Reshaping a minibinder against an acyl-homoserine-lactone synthase

The binder covers a largely nonpolar surface of an acyl-homoserine-lactone synthase from Alphaproteobacteria, formed by one face of a helix and the neighbouring strands and loops. Every structure here is computed, and every verdict on binding is drawn from those models, not from measurement.

Target sequence: MLHIVKEPFRPVPDHVLRAMFAARKSVFVDLLKWQVPVLDGRFEADQFDDEHARYVILSEPDGTHLASARLLPTVRPHILDSFYAGLCAAPPPQGETIFEITRFCLDRNLRAPERREARNRLVTALAEHALTNGITRYVAIAEMSWFQQILAFGWKCRPLGMPQLCEGSLLAALEIEIEADTLDRLAQAGVYEPVPFAA

Starting binder, 87 residues: MSFDDDDDDEELLEMALELLKKARMKPPDGDDDDDDDGFGIIPIFDDPEDEEEFKKVLKGLSKRTRKKIKIAMLLMLMLQEARENDQ

The two are predicted to dock like this:
Amino acid sequence: MLHIVKEPFRPVPDHVLRAMFAARKSVFVDLLKWQVPVLDGRFEADQFDDEHARYVILSEPDGTHLASARLLPTVRPHILDSFYAGLCAAPPPQGETIFEITRFCLDRNLRAPERREARNRLVTALAEHALTNGITRYVAIAEMSWFQQILAFGWKCRPLGMPQLCEGSLLAALEIEIEADTLDRLAQAGVYEPVPFAA
Amino acid sequence: MSFDDDDDDEELLEMALELLKKARMKPPDGDDDDDDDGFGIIPIFDDPEDEEEFKKVLKGLSKRTRKKIKIAMLLMLMLQEARENDQ
């Protein structure tokens, strides 16, 4: 089931959001060894997890987390402009229709076929969300191993600057243009897998 | 000379990236779809000593890290082509 969360902290995060924050800790802290804050020994959250963040969350009907991503408005402080502007050859893109994809997270418990399916469904959900919500571009920071997959999804994607070594990771910033044919491009690459929204 | 895997790989990666800043990227030759092992991209250096050093650095890197360098060269080519096509 697909969940779009635009006001995540009213009055408290529900179980879907809590499962996402726990999955972020498992992936980014336990697996990837990122040196980022952990709440209650269990949840990964940072200063950008506020009322302006949006979350795209894929879950099983029982609420089990499968995949998620966080969207940050580029008209506010976000990861690319706050910490990684040097990855861009020009000033980082900013605009009311431009959002940063962050914390792209596939659950660690998925086996390879299920991970590919969850990945495809999340990528599809991000493209569909953009088309229905007036988002014209996504920006993101990606480690080189992920960048190859992102290019292979078929959507219109380009680097924003030179790859750079940042704290042992080879990173680049990228821009994805969302256009009327984006879903067709995903389908041509075998990535298009729409998922029903949660009621 | 001792080669500690983690420290040496990161230093060699940094050296490779610094050398690549001095190069321009040559796209793959021809239209052969069979060259889609991802990377026929060749860095062109003005200084032959930089080219030799880059080759030595690549030989010192793990296979996984060399693949990351190849993806980085693809990104550099894309940036190069975007600048040429910007009107």

The binder's third helix lies across target residues M144, F147, Q148, L151 and the stretch from P159 to P163, while its first helix reaches target L165 and L170. Residues numbered above 87 always belong to the target, and all swaps are in the binder. Each round is compared with the reference, the best design so far.

Round 1 combines E10K, E14K, F39H and A72R, and comes out far behind in the prediction. Originally E10 and E14 lie by target L165, the loop residue F39 rests on Q148, and A72 sits against P163. The variant cannot be placed reliably on the target. Arginine may crowd a space that suited alanine, but the two charge reversals and the altered loop could also contribute.

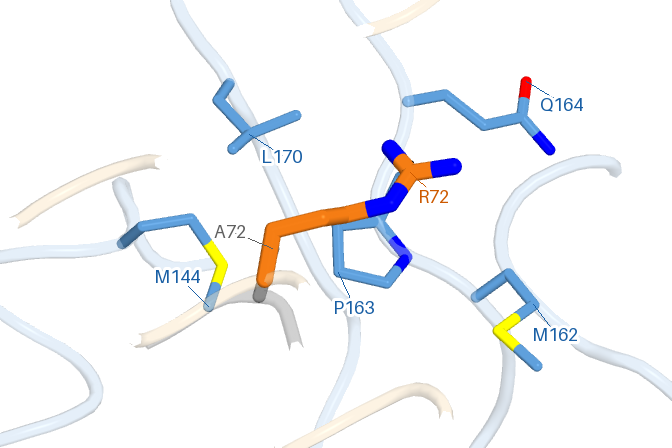
The A72R swap near target M144, M162, P163 and L170, with the old side chain gray, the new one orange and target residues blue. Dashes in these pictures mark polar contacts in a single prediction; the text counts only contacts that most of the models share.

Round 2 tries E10Y with A72H, a pair predicted to be severely damaging. E10 only grazes target L165 and G168, whereas A72 is in direct contact with P163. The model again finds no dependable placement, plausibly because a ring is too bulky at position 72.

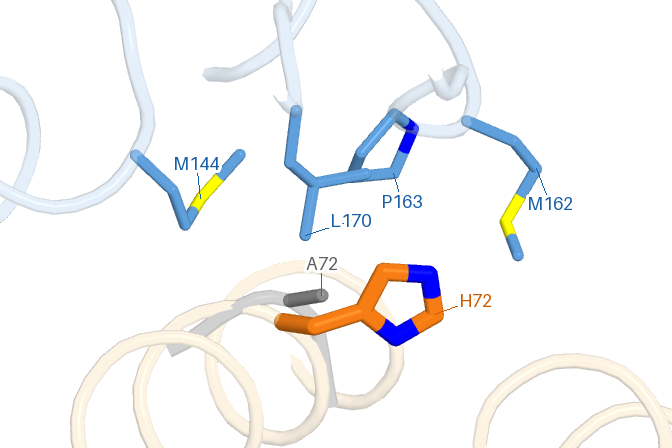
A72H beside target M144, M162, P163 and L170.

In round 3, L17Y and M76Y are predicted to be harmful. L17 normally meets target L170, and M76 meets M162. With tyrosines there the binding arrangement becomes uncertain, suggesting that at least one of these nonpolar contacts accommodates a rigid, hydroxyl-bearing ring poorly.

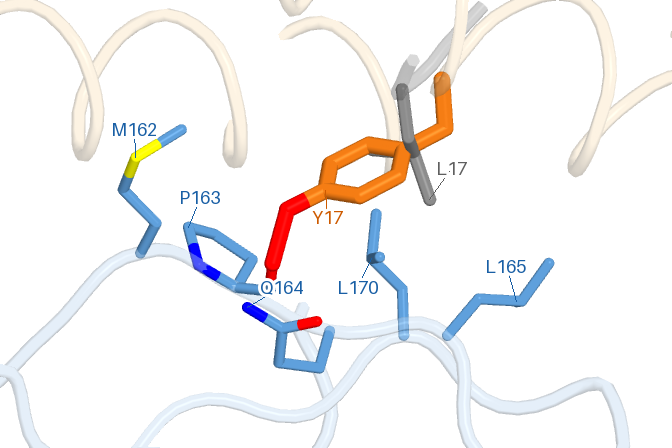
L17Y with target P163, L165 and L170.

L17T and A72N, in round 4, fall far behind in the prediction. Both put polar groups where hydrocarbon touched target L170 and P163, and no credible complex emerges. Burying such groups without hydrogen-bond partners is costly, which may explain the loss.

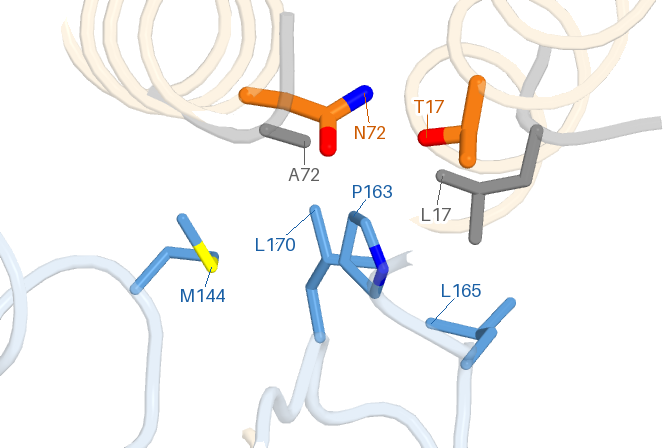
A72N and L17T near target M144, P163, L165 and L170.

Round 5 makes I71D, A72V, M76W and M78L, and the set is predicted to be damaging. The original residues line the third helix, with I71 against target M144 and Q148, A72 against P163, M76 against M162, and M78 against L151 and P159. The variant has no trustworthy placement. A charge beside M144 is one suspect, and added bulk at 72 and 76 is another.

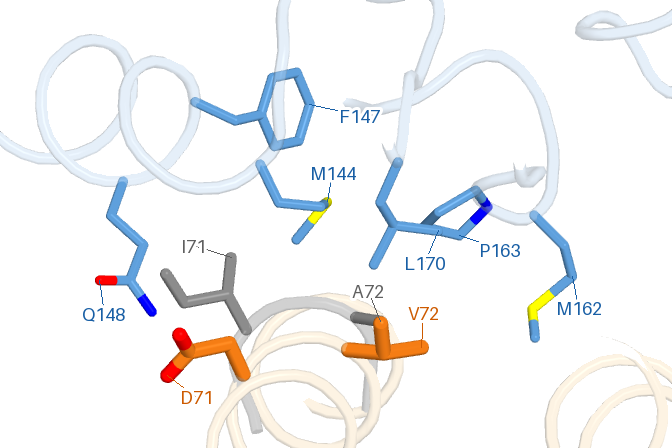
A72V and I71D near target M144, F147, Q148 and P163.

Round 6 pairs L75I with A82E and comes out far ahead in the prediction. Isoleucine keeps the leucine's contacts with target M144, F147, P159 and P163. Further along the third helix, where A82 had no consistent partner, glutamate forms a salt bridge with target R158. Binder M76 also gains contact with P163. The new charge pair is an appealing explanation, although the branched isoleucine may fit better too. Both swaps enter the reference.

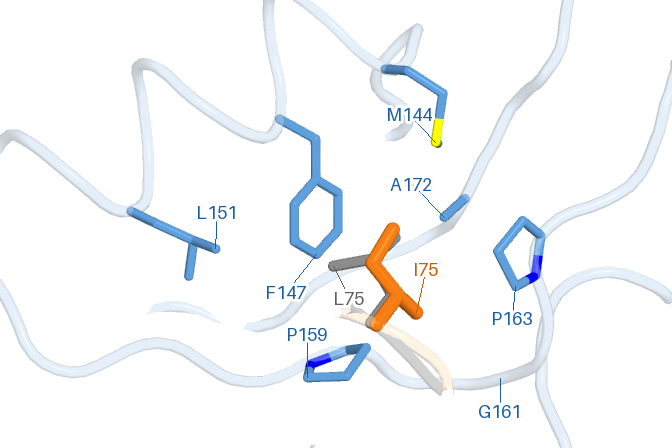
L75I among target M144, F147, P159 and P163.

For round 7, L13F and K68P are predicted to be harmful. Phenylalanine makes fuller contact with target L165 and L170 than L13 did. Proline stays against M144 but gives up K68's salt bridge with E143, and binder M76 loses P163. The missing charge, or proline's tendency to distort helices, probably outweighs any gain.

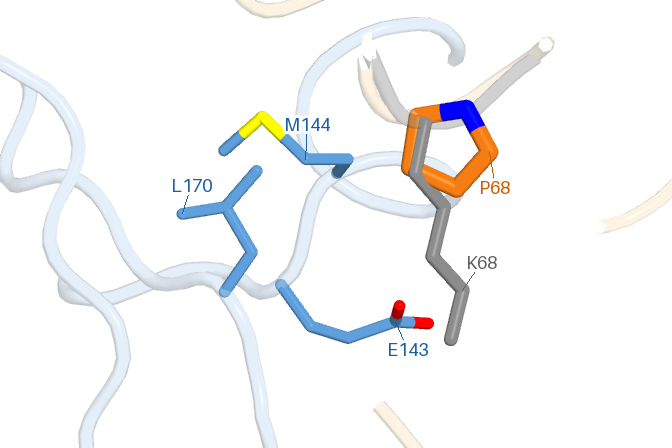
K68P beside target E143, M144 and L170.

The round 8 swaps, E14T and E82F, come out behind in the prediction. Threonine only brushes target L165, and binder M76 again loses P163. Phenylalanine lies along target R158 but cannot form a salt bridge, which suggests that touching this arginine is no substitute for pairing with its charge.

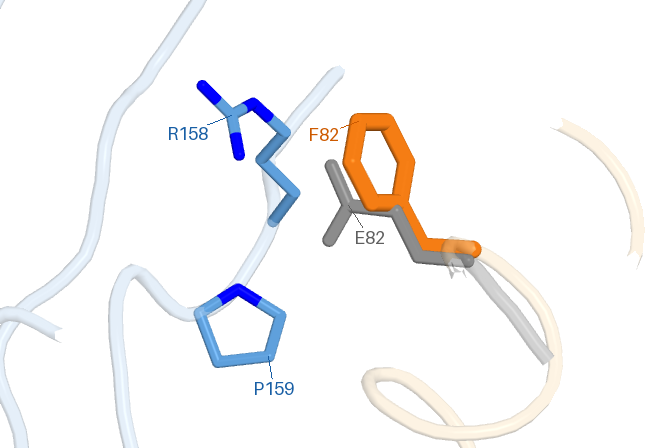
E82F next to target R158 and P159.

Round 9 introduces L13V, I75E, L79S and E82Q, together predicted to be highly damaging. L13 was marginal, but I75 occupied the nonpolar centre, L79 covered target P159, G161 and M162, and E82 paired with R158. The complex is no longer modelled with confidence. Putting a charge in the centre, shrinking L79 and neutralizing E82 could each do harm.

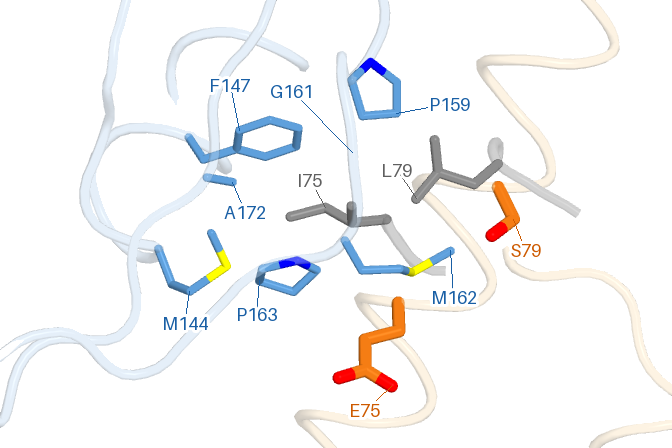
I75E and L79S near target M144, F147, P159, M162 and P163.

With E10Q, K67R, A72S and L79I, round 10 comes out behind in the prediction. R67 gains a hydrogen bond to target Q148, which the lysine scarcely reached. Q10, S72 and I79 keep their predecessors' partners, while binder M76 loses P163. Serine thus appears small enough for position 72, but the contacts do not clearly explain the setback.

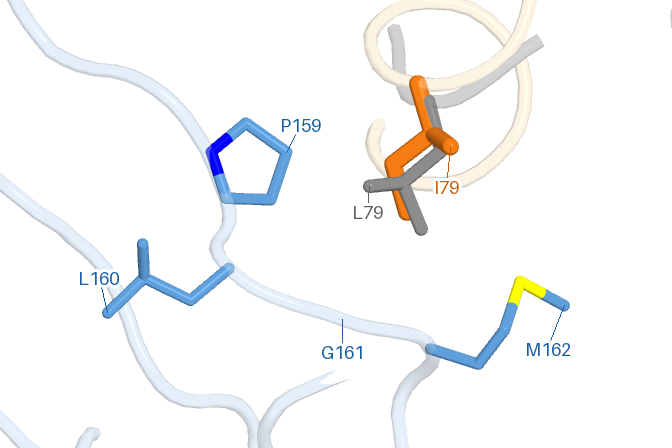
L79I against target P159, G161 and M162.

Round 11, F39L with M78A, is predicted to be very harmful. F39 rested on target Q148, and M78 spanned L151 and P159. With both shortened, the binder finds no reliable position, perhaps because too much nonpolar contact is gone.

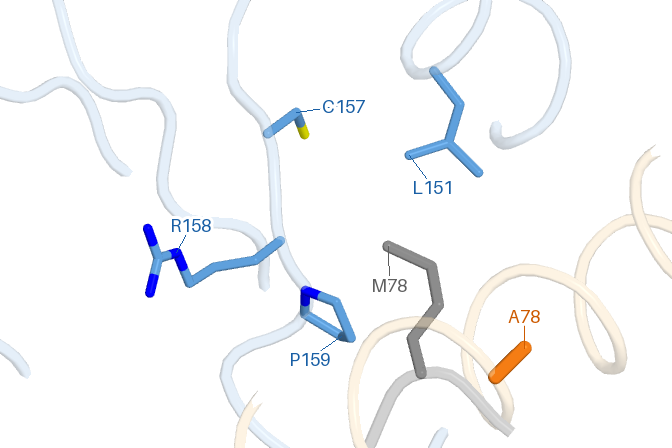
M78A near target L151, R158 and P159.

Round 12 brings E10L, L13M, E14Q and I71V, which are predicted to be advantageous. In the first helix, L10 settles against target G168 and M13 against L170, firming up slight contacts, while Q14 eases away from L165. V71 retains M144 and Q148, and binder K68 now lies against E143 as well as pairing with its charge. Better nonpolar contact from the first helix may be responsible, though no swap is tested alone. All four join the reference.

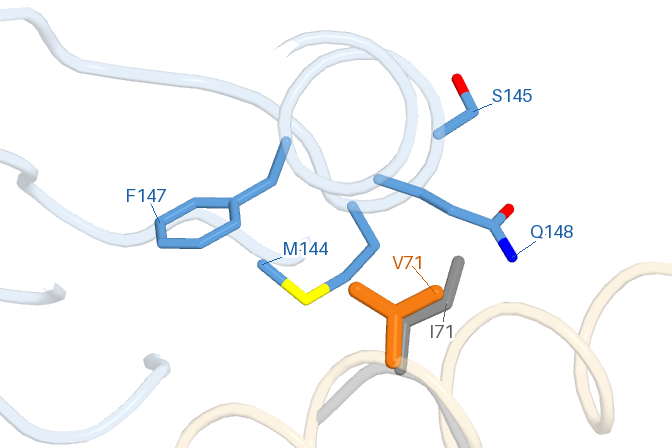
I71V beside target M144, F147 and Q148.

D29K and R64K, in round 13, are predicted to be harmless, leaving the outcome about the same. Neither the loop position 29 nor position 64 in the third helix holds a lasting contact with the target, before or after. The reference is unchanged.

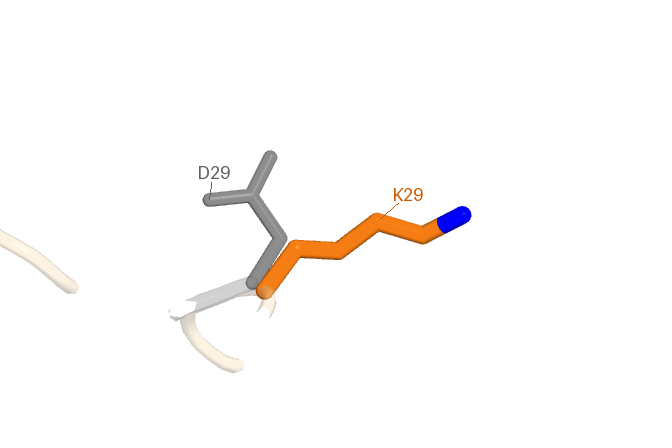
D29K, with no target residue near enough to draw.

Round 14 applies L10K, L17P, M76L and L79I and lands far behind in the prediction. K10 loses target G168, but P17 still meets L170, L76 keeps M162 and P163, and I79 keeps P159, G161 and M162. The contacts account for little of so large a drop, and proline may be straining the first helix.

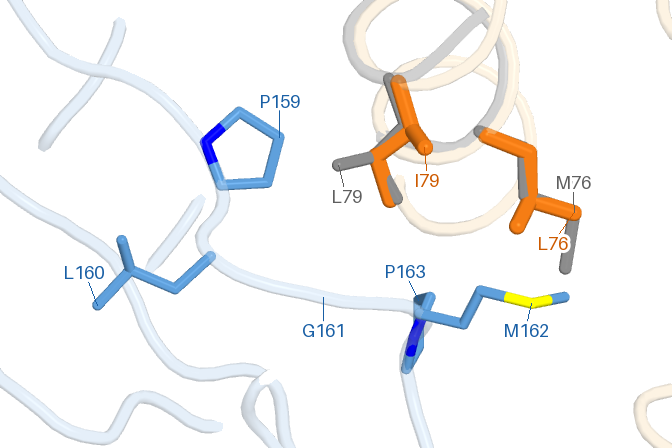
L79I and M76L along target P159, G161, M162 and P163.

In round 15, L10R, L74F, I75V and M78Q are predicted to be damaging. R10 still touches target G168, and F74 touches L151 as the leucine did. However, the shorter V75 no longer reaches M144, and the polar Q78 keeps P159 but loses L151. Thinner coverage of the target's helix is a likely cause.

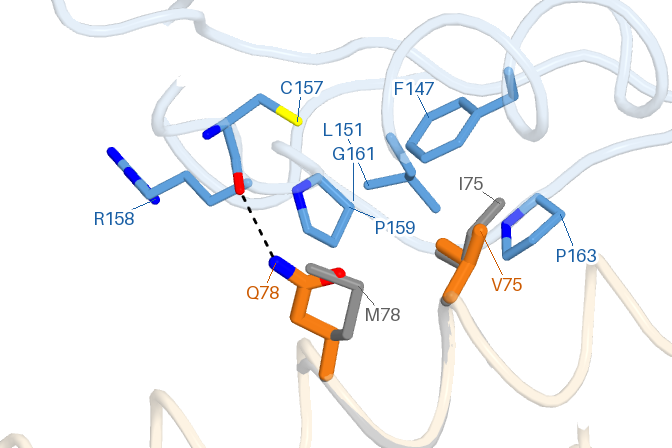
I75V and M78Q near target F147, L151, P159 and P163.

L17H, K68L, M78W and E82V leave round 16 far behind in the prediction. H17 trades target L170 for P163 and Q164, hydrogen-bonding to the P163 backbone, and W78 retains L151 and P159. L68 touches M144 and S145, and V82 touches R158, but the salt bridges to E143 and R158 are gone. Their loss may well outweigh the new hydrogen bond.

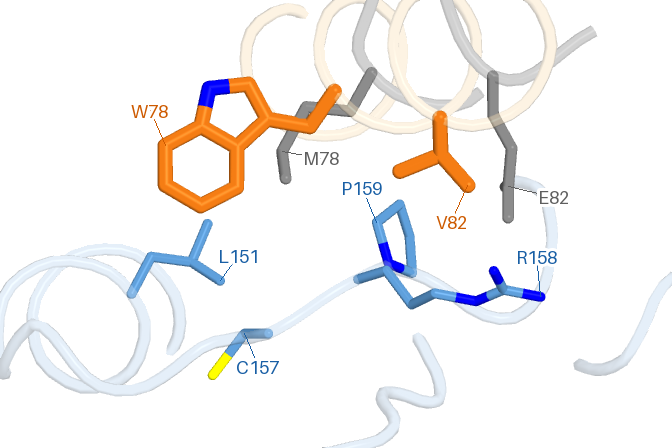
M78W and E82V by target L151, R158 and P159.

Round 17 tests Q14I and L79K, predicted to be harmful. I14 makes firmer contact with target L165, and K79 lies over P159, G161 and M162 as leucine did. Elsewhere, binder L10 loses G168 and L74 loses L151. A charge on this nonpolar stretch may be unfavourable, or either swap may shift the helices.

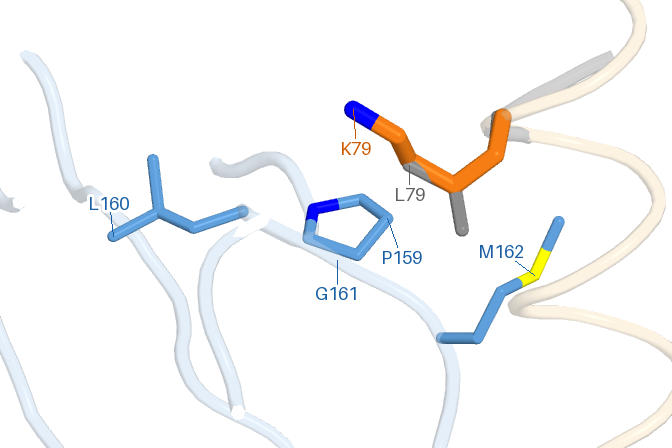
L79K over target P159, G161 and M162.

Round 18 makes D7E and M15R, which are predicted to be tolerated, with no real gain or loss. Both first-helix positions remain without a regular partner on the target, and the reference stands.

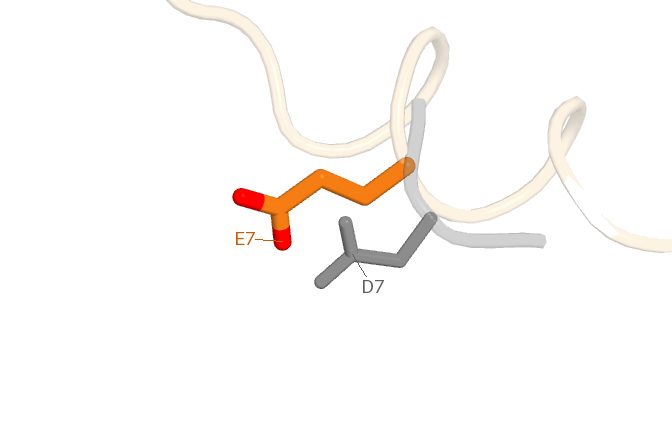
D7E, with no target residue within drawing range.

The best design overall is the round 12 reference, carrying E10L, L13M, E14Q, I71V, L75I and A82E. It comes out far ahead of the starting binder in the prediction, with a confidently modelled interface.

Final binder: MSFDDDDDDLELMQMALELLKKARMKPPDGDDDDDDDGFGIIPIFDDPEDEEEFKKVLKGLSKRTRKKIKVAMLIMLMLQEERENDQ

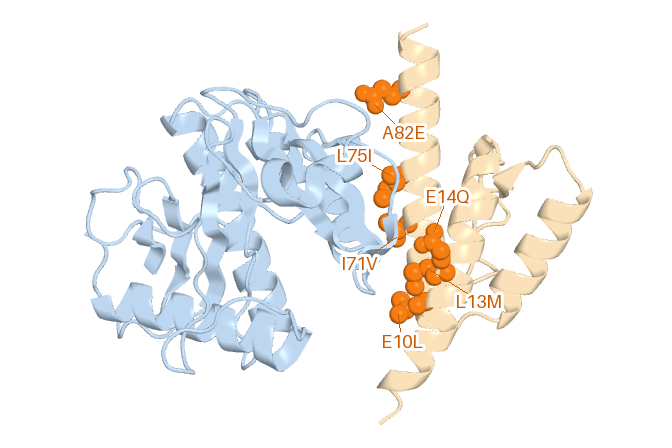
The final complex, with the target pale blue, the binder pale orange and side chains that differ from the start shown as orange spheres.

Because the swaps come in groups, the preference at any one position remains an inference. The predictions favor a nonpolar third helix, with isoleucine at binder position 75 among target M144, F147, P159 and P163. Around it they favor valine or isoleucine at 71, a small alanine at 72 against P163, flexible methionines at 76 and 78, and leucines at 74 and 79. Complementary charges flank this patch, with binder K68 facing target E143 and binder E82 facing target R158. On the first helix, nonpolar L10, M13 and L17 cover target G168 and L170.

The predictions disfavor designs that add bulk at 72, put polar or charged groups in the nonpolar patch, shorten 75 or 78, place proline in a contacting helix, or remove either salt bridge. An extra hydrogen bond does not by itself ensure better predicted binding, and the swaps tried away from the interface make little difference.